# Shaping an antibody to a DUF2914 domain

The surface this antibody Fv covers is a stretch of β-strands and adjoining loops on a DUF2914 domain-containing protein from Cytophagales. All structures and binding effects here come from calculation, not experiment.

Target: MTFEPTSQLLAFVLPMSFRKGDLTFSRATNARDEIHISVAPDTKPRHVVSTAQLAKGIWRVVLNWSDGRLQYHDEKEISVV

Starting design: VH: QVQLVQSGAEVKKPGSSVKVSCKASGGTSSIKRISWVRQAPGQGLEWMGWINSNTDRTNYAQKFQGRVIITADESSNTAYMELNSLKSEDTAVYYCAKPLDDEDGFNYDLQDLPLAIWGQGTMVTVSS VL: DIVLTQTPLSLPVSLGDQASISCRSSQSLLQSNGNTYLHWYLQKPGQSPKLLIYKVSNRFSGVPDRFSGSGSGTDFTLKISRVEAEDLGVYFCSQTDIYVRITFGAGTKLELK

The predicted pose of the binder on its target:
């Protein structure tokens, strides 16, 4: 996962074989601030989501996806400015 | 039920500024995620920017970056759009508009802004 | 910047006609979450725009079922099965891009022959 703070985008690459995915944004101190975004298969492996409406500060970002056989996880801390 | 009511028409000289207000009223209304859209006489719609007062974020169309300031006052349920360095080309009807909101904080689907509720419009005329 | 091209710019009709309005985007509007944020608005003479269709095909509350939206990727269509006098005005398509920025098509004026 790559966070682009100037363009306010989070980008990630998934294999073309992926079946379903899910992206969760959370604050360390408040689970009520969780934001869930589905990730759907596309004709291109690169996916982007906007961080433009997220409150400024530190967010924990968790990407979960499956290729139909195995489950995969990726995690990043981003600083929304 | 939710209504957006805008301030009255204004006549301005080139080089001056205008500040248009947009008050939300009716029920449990909120000024979260307010967009400003303008329409020059006989022309189409042009998005200027939005504010999300819940997250304290703004986003401006590139054309207006540096000239527009969008703000909100949650205590009065009022959003404002200020346009500086006015030119005759800025003569237009200015609308505030918003999506349907979630009263519980973060707006559902932060990737989209379907403009469900529109103010009545404010005519701003720029002439010498 | 995503450009939306509407055709036709003017659509003369008789009451009771079927009408079809096209909106074409300069790039695919399919986003990573599987949504397509393509919306349709109607502006009647002397009025503010009103939301008709959101996310390609979903009718907004109070919109008659004679309005339907369809399309995917770059090509989208608004159809009116039987035009009524209250349907006259300018129709705009609109999209929200990956930066959460909005653009509008130039509009299609639905008017009597």
């Amino acid at each position: 996962m790559t966070f682009e703070p100037t363009s306010q985008l989070l980008a990630f690459v998934l294999p073309m074989s992926f079946r379903k995915g899910d992206l969760t944004f959370s604050r360390a101190t408040n689970a009520r601030d969780e934001i869930h975004i589905s990730v759907a298969p596309d004709t291109k492996p690169r996916h982007v989501v906007s961080t433009a409406q997220l409150a400024k500060g530190i967010w924990r970002v968790v990407l979960n996806w499956s290729d139909g056989r195995l489950q995969y996880h990726d995690e990043k801390e981003i600083s929304v400015v | 039920q939710v209504q957006l009511v805008q301030s009255g028409a204004e006549v301005k000289k080139p080089g001056s500024s205008v500040k248009v207000s947009c008050k939300a009223s009716g029920g449990t209304s909120s000024i979260k995620r307010i967009s400003w859209v303008r329409q020059a006489p006989g022309q189409g719609l042009e998005w200027m920017g939005w504010i999300n007062s819940n997250t304290d974020r703004t986003n401006y169309a590139q054309k207006f970056q540096g000239r527009v300031i969008i703000t909100a006052d949650e205590s009065s349920n009022t959003a404002y759009m200020e346009l500086n360095s006015l030119k005759s080309e800025d003569t237009a009807v200015y609308y505030c508009a918003k999506p349907l909101d979630d009263e519980d904080g973060f707006n559902y689907d932060l990737q989209d802004l379907p403009l469900a509720i529109w103010g009545q419009g404010t005519m701003v005329t720029v002439s010498s | 910047d995503i450009v939306l091209t509407q055709t036709p710019l003017s659509l003369p009709v008789s009451l009771g006609d079927q009408a079809s309005i096209s909106c074409r985007s300069s790039q695919s509007l399919l986003q990573s979450n599987g949504n397509t944020y393509l919306h349709w608005y109607l502006q009647k003479p002397g009025q503010s725009p009103k939301l008709l269709i959101y996310k390609v095909s979903n009718r907004f509350s109070g919109v008659p079922d004679r309005f339907s939206g369809s399309g995917s990727g770059t090509d989208f269509t608004l159809k009116i099965s039987r035009v009524e006098a209250e349907d006259l005005g300018v129709y705009f398509c609109s999209q929200t891009d990956i930066y959460v920025r909005i653009t509008f098509g130039a509009g299609t004026k639905l008017e009597l022959k």

Numbering runs sequentially along each chain, following no antibody scheme. Each design is compared with the baseline, the best so far.

## 1. Heavy-chain L110 and light-chain I98

Heavy-chain L110 packs against target I35 and Q53, and light-chain I98 against target V48. What do L110→Y and I98→A do?

Predicted binding is about unchanged, so the baseline stays. Tyrosine keeps leucine's contacts, including a backbone hydrogen bond to Q53, while the small alanine only grazes the target.

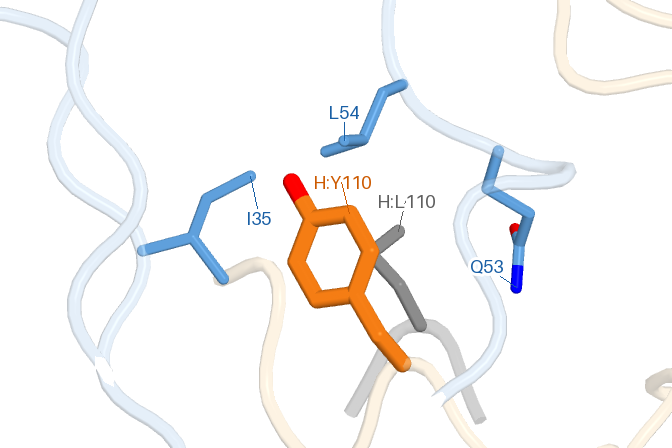
Heavy-chain L110→Y beside target I35, Q53 and L54, with the old side chain gray, the new orange and target residues blue. Each close-up shows one of several predicted models, with close polar atoms joined by dashes; some don't hold up in repeat predictions, and the text doesn't count them.

## 2. Light-chain S32 and G34

In CDR-L1, S32 touches target H47 and hydrogen-bonds to the backbones of A40 and V48, while G34 brushes A40. How do S32→I and G34→K fare?

The calculation strongly disfavors them and finds no reliable pose. Either larger side chain might crowd this close approach.

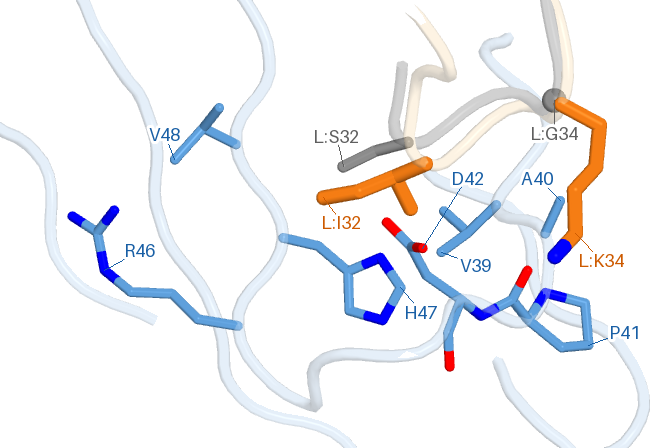
Light-chain S32→I and G34→K, laid onto the earlier pose near target A40, H47 and V48.

## 3. Light-chain G34

What if G34→R alone replaces the light-chain glycine skimming target A40?

Predicted binding is weaker. Arginine packs against A40, but the loop may need glycine's smallness or flexibility more.

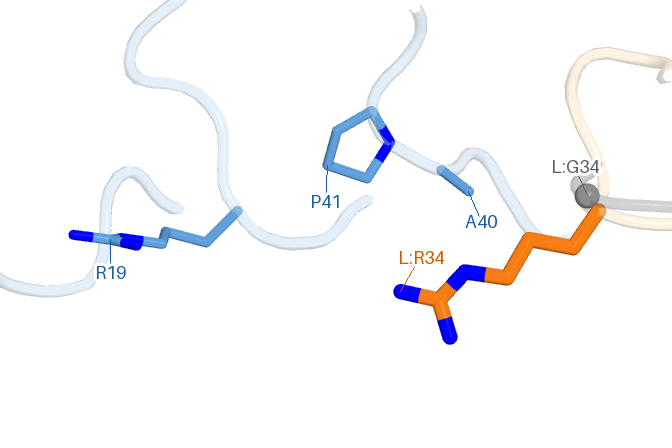
Light-chain G34→R near target R19, A40 and P41.

## 4. Heavy-chain R33 and Q111

Heavy-chain R33 grazes target Q53, while Q111 contacts target V49 and S50, hydrogen-bonding to the S50 backbone. Do R33→K and Q111→H matter?

The model sees little difference, and the baseline stands. Both replacements reproduce the old contacts, histidine apparently substituting as a hydrogen-bonding partner, though heavy-chain L110 stops packing against Q53.

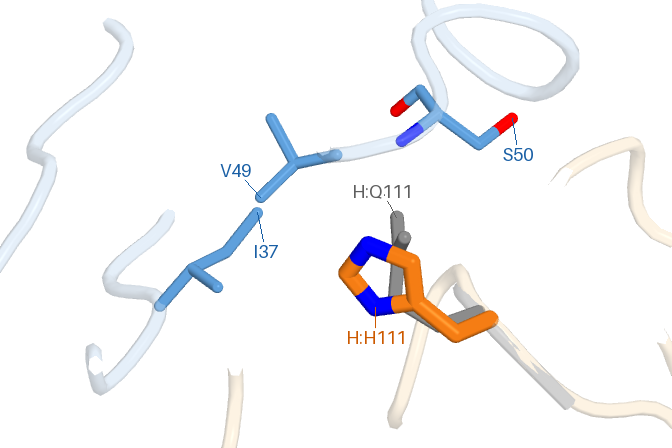
Heavy-chain Q111→H with target I37, V49 and S50.

## 5. Heavy-chain W50 and light-chain I98

Heavy-chain W50 rests against target A52 and Q53, and light-chain I98 against target V48. What follows from W50→H and I98→M?

This design is far less likely to bind, by the model, and has no dependable pose. Losing tryptophan's broad face may be responsible, but so may the longer methionine.

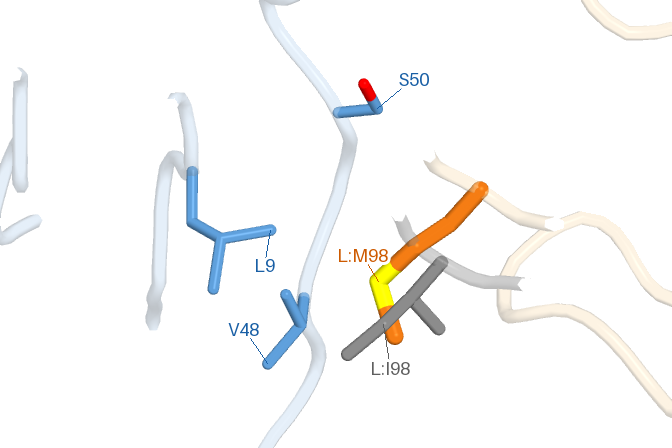
Light-chain I98→M near target L9, V48 and S50.

## 6. Heavy-chain R57 and F106

Heavy-chain R57 lies along target Q53, L54 and K56, hydrogen-bonding to the L54 backbone; F106 contacts target D33. What about R57→M and F106→M?

Predicted binding is much weaker, with no convincing pose. Methionine cannot supply arginine's hydrogen bond, although the missing aromatic ring could also matter.

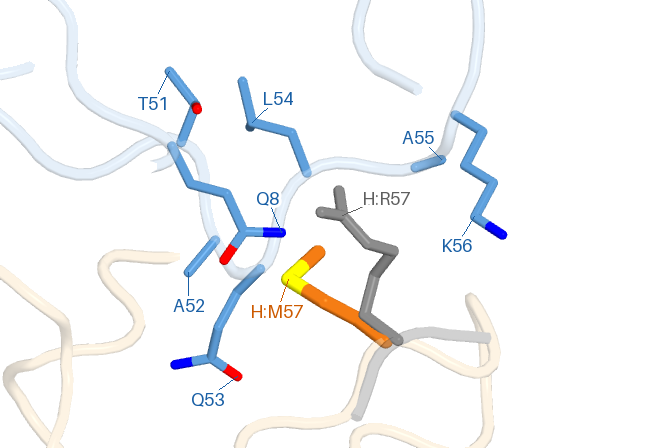
Heavy-chain R57→M, overlaid on the earlier pose by target Q53, L54 and K56.

## 7. Heavy-chain P114 and light-chain I98

Heavy-chain P114 makes no lasting target contact, while light-chain I98 meets target V48. What comes of P114→T and I98→V?

The calculation favors the pair, which enters the baseline. Valine packs against both L9 and V48 of the target, perhaps fitting this nonpolar patch better. Threonine makes no steady contact but may reshape CDR-H3, where Q111 loses target S50. Neither edit can be credited alone.

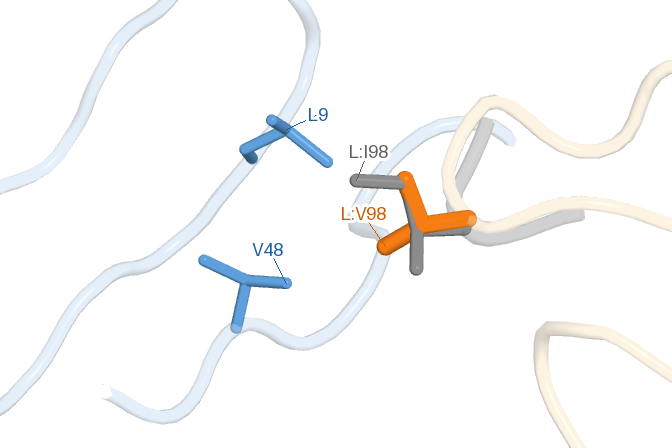
Light-chain I98→V beside target L9 and V48.

## 8. Heavy-chain T55 and light-chain S32

Heavy-chain T55 packs against target Q53, L54 and A55, hydrogen-bonding to the Q53 backbone. Light-chain S32 now hydrogen-bonds to target H47 as well. How does the model judge T55→N with S32→L?

Binding becomes far less likely, and no pose is trustworthy. Both edits enlarge small hydroxyl-bearing residues, possibly disturbing close hydrogen bonds.

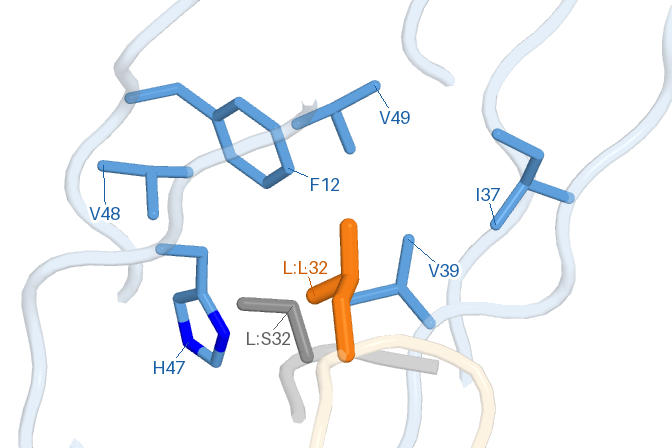
Light-chain S32→L near target V39, H47 and V48.

## 9. Heavy-chain T55

What does heavy-chain T55→F do by itself, where threonine meets the target's Q53–A55 loop?

It is heavily disfavored by the calculation. The ring additionally reaches target D33, I35 and W59, but the Q53 backbone bond disappears, as does a bond from heavy-chain R57 to target Q8. Precise polar fit seems to outweigh extra packing.

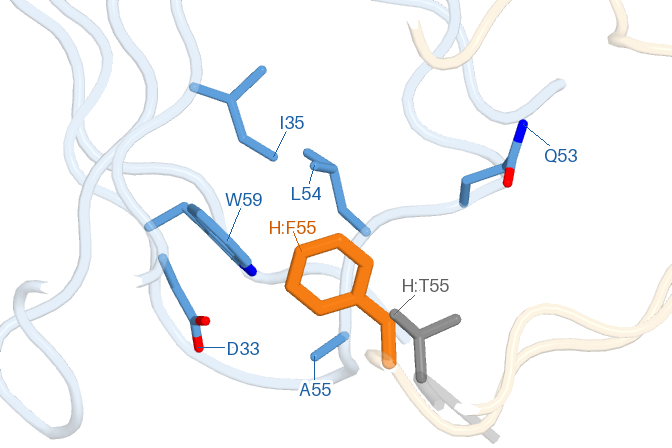
Heavy-chain T55→F among target D33, I35, Q53, L54, A55 and W59.

## 10. Heavy-chain R57 and L110

In this baseline, heavy-chain R57 hydrogen-bonds to target Q8 and the L54 backbone, while L110 touches target I37. Where do R57→Y and L110→Y lead?

They give far weaker predicted binding and no reliable pose. Since design 1 tolerated L110→Y, losing arginine is the likelier cause.

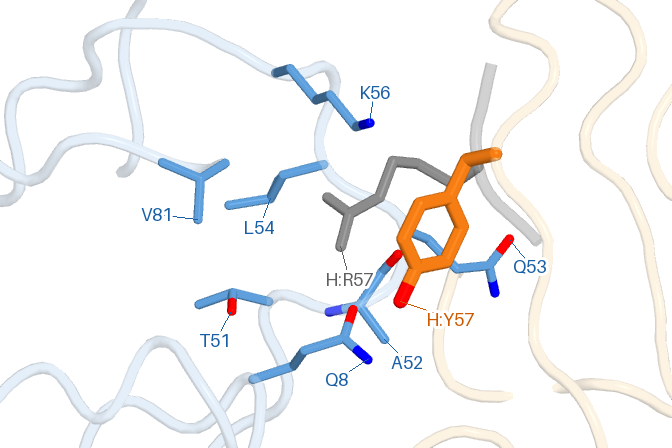
Heavy-chain R57→Y, placed on the earlier pose near target Q8, L54 and K56.

## 11. Heavy-chain N107 and L113

In CDR-H3, N107 has no steady target contact and L113 just brushes target Q53. What changes with N107→V and L113→Q?

Predicted binding holds roughly level, leaving the baseline in place. Glutamine and the heavy-chain D112 backbone both hydrogen-bond to Q53, perhaps only repaying the cost of shedding water. Valine makes no lasting contact.

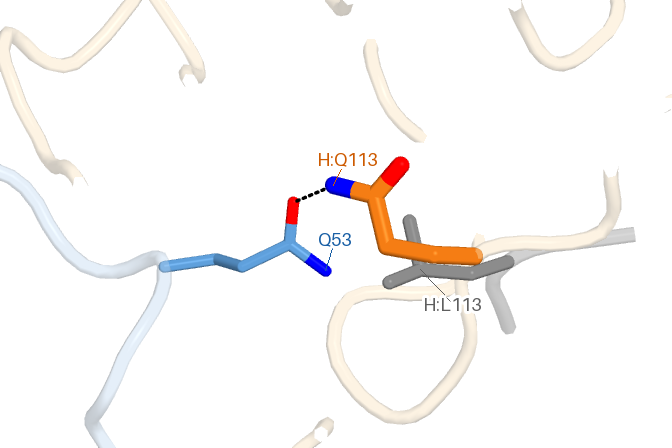
Heavy-chain L113→Q next to target Q53.

## 12. Light-chain S32 and V98

Light-chain S32 bonds to target A40, H47 and V48, and V98 packs against target L9 and V48. What is the effect of S32→H and V98→Y?

By the model, this design is much less likely to bind. Histidine keeps the bonds to the target backbone but loses the one to H47, and tyrosine merely skims the nonpolar patch. Either ring may be too bulky.

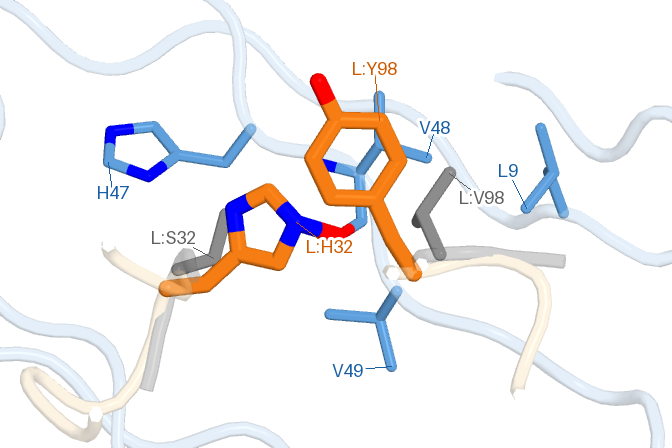
Light-chain S32→H and V98→Y with target L9, H47, V48 and V49.

## 13. Heavy-chain R57 and light-chain V100

Heavy-chain R57 spans target Q8 and the A52–K56 loop; light-chain V100 grazes target S50, A52 and Q53. How does R57→Y combine with V100→L?

The calculation sharply disfavors it. Leucine packs against S50 and Q53, and tyrosine keeps the Q8 bond, but the L54 backbone bond vanishes, along with heavy-chain T55's bond to Q53. Arginine's reach and hydrogen-bond donors probably matter, though no design replaces it alone.

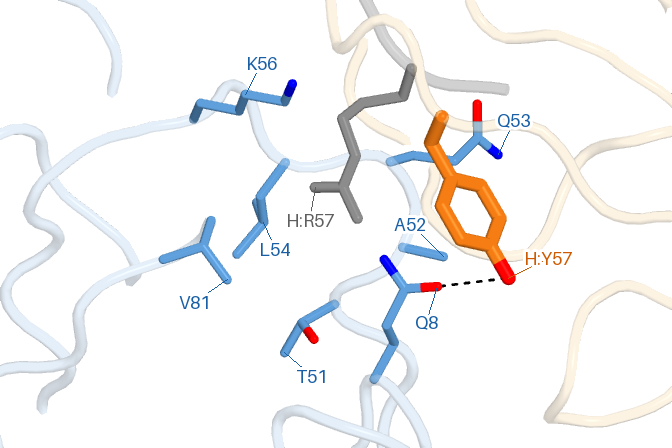
Heavy-chain R57→Y by target Q8, A52, Q53 and L54.

## 14. Light-chain N33

Light-chain N33 lightly touches target I37, S38 and A40. What happens when N33→D adds a negative charge?

Predicted binding is stronger, and the edit joins the baseline. Aspartate touches the same residues just as lightly, while heavy-chain L110 gains target I35. These contacts offer no clear explanation.

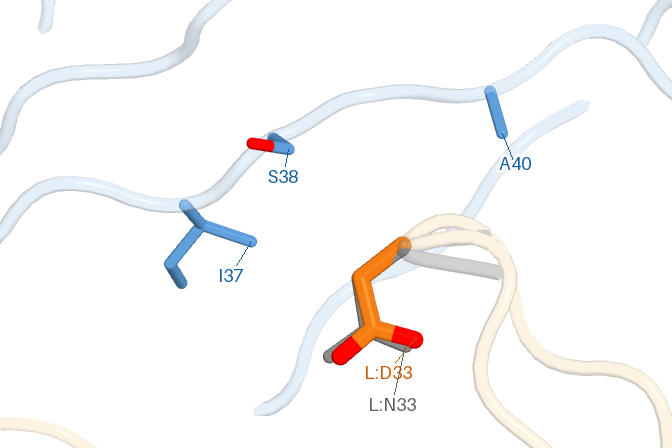
Light-chain N33→D beside target I37, S38 and A40.

## 15. Heavy-chain I34 and L113

Heavy-chain I34 has no persistent target contact, and L113 grazes target Q53. What do I34→V and L113→F bring?

The model finds binding more likely, and both are kept. Neither gains direct contact. Instead, heavy-chain Q111 picks up target I37 and the D112 backbone bonds to Q53, while L110 leaves target I35 and L54. One or both edits may reposition CDR-H3.

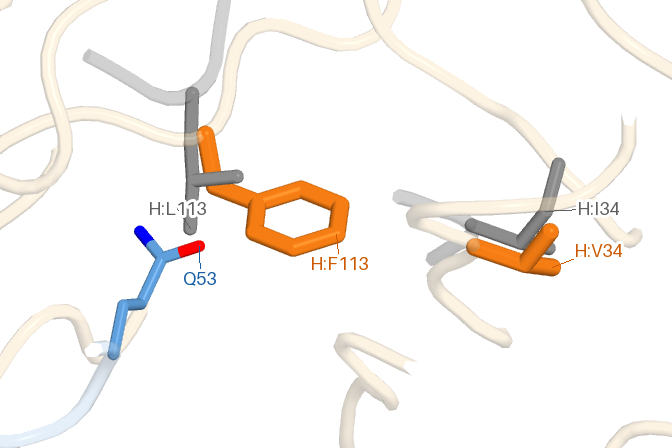
Heavy-chain L113→F and I34→V with target Q53.

## What this target wants

Design 15 is the best overall, with a confidently modelled interface and far stronger predicted binding than the start. It carries heavy-chain I34→V, L113→F and P114→T, plus light-chain N33→D and I98→V.

Final design: VH: QVQLVQSGAEVKKPGSSVKVSCKASGGTSSIKRVSWVRQAPGQGLEWMGWINSNTDRTNYAQKFQGRVIITADESSNTAYMELNSLKSEDTAVYYCAKPLDDEDGFNYDLQDFTLAIWGQGTMVTVSS VL: DIVLTQTPLSLPVSLGDQASISCRSSQSLLQSDGNTYLHWYLQKPGQSPKLLIYKVSNRFSGVPDRFSGSGSGTDFTLKISRVEAEDLGVYFCSQTDVYVRITFGAGTKLELK

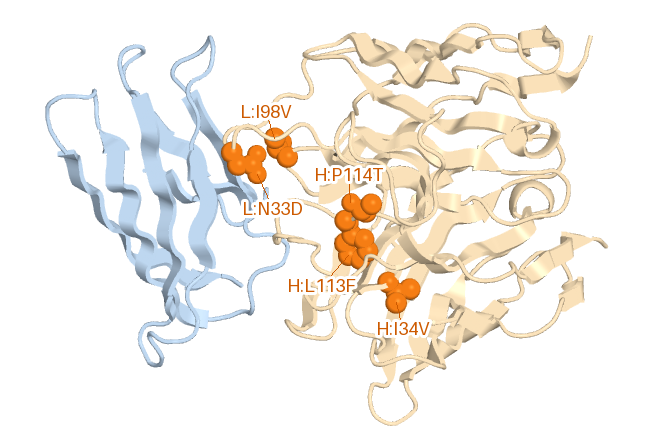
The final complex, with the target pale blue, the binder pale orange and changed side chains as orange spheres.

The predictions favor surrounding target Q53 with hydrogen bonds, from heavy-chain R33, N52, T55 and the CDR-H3 backbone, while heavy-chain W50 packs alongside. They favor small, hydroxyl-bearing threonine at heavy-chain 55, and a long arginine at 57 to bridge target Q8 and L54.

On the light chain, they favor serine at 32 against target A40, H47 and V48, aspartate at 33, glycine at 34, and a compact nonpolar residue at 98 facing target L9 and V48. Bulk at heavy-chain 55 or light-chain 34 is disfavored. Paired edits also caution against enlarging light-chain 32 or replacing heavy-chain W50 or R57. The predicted gains come from edits around these anchors that leave the anchoring hydrogen bonds largely intact.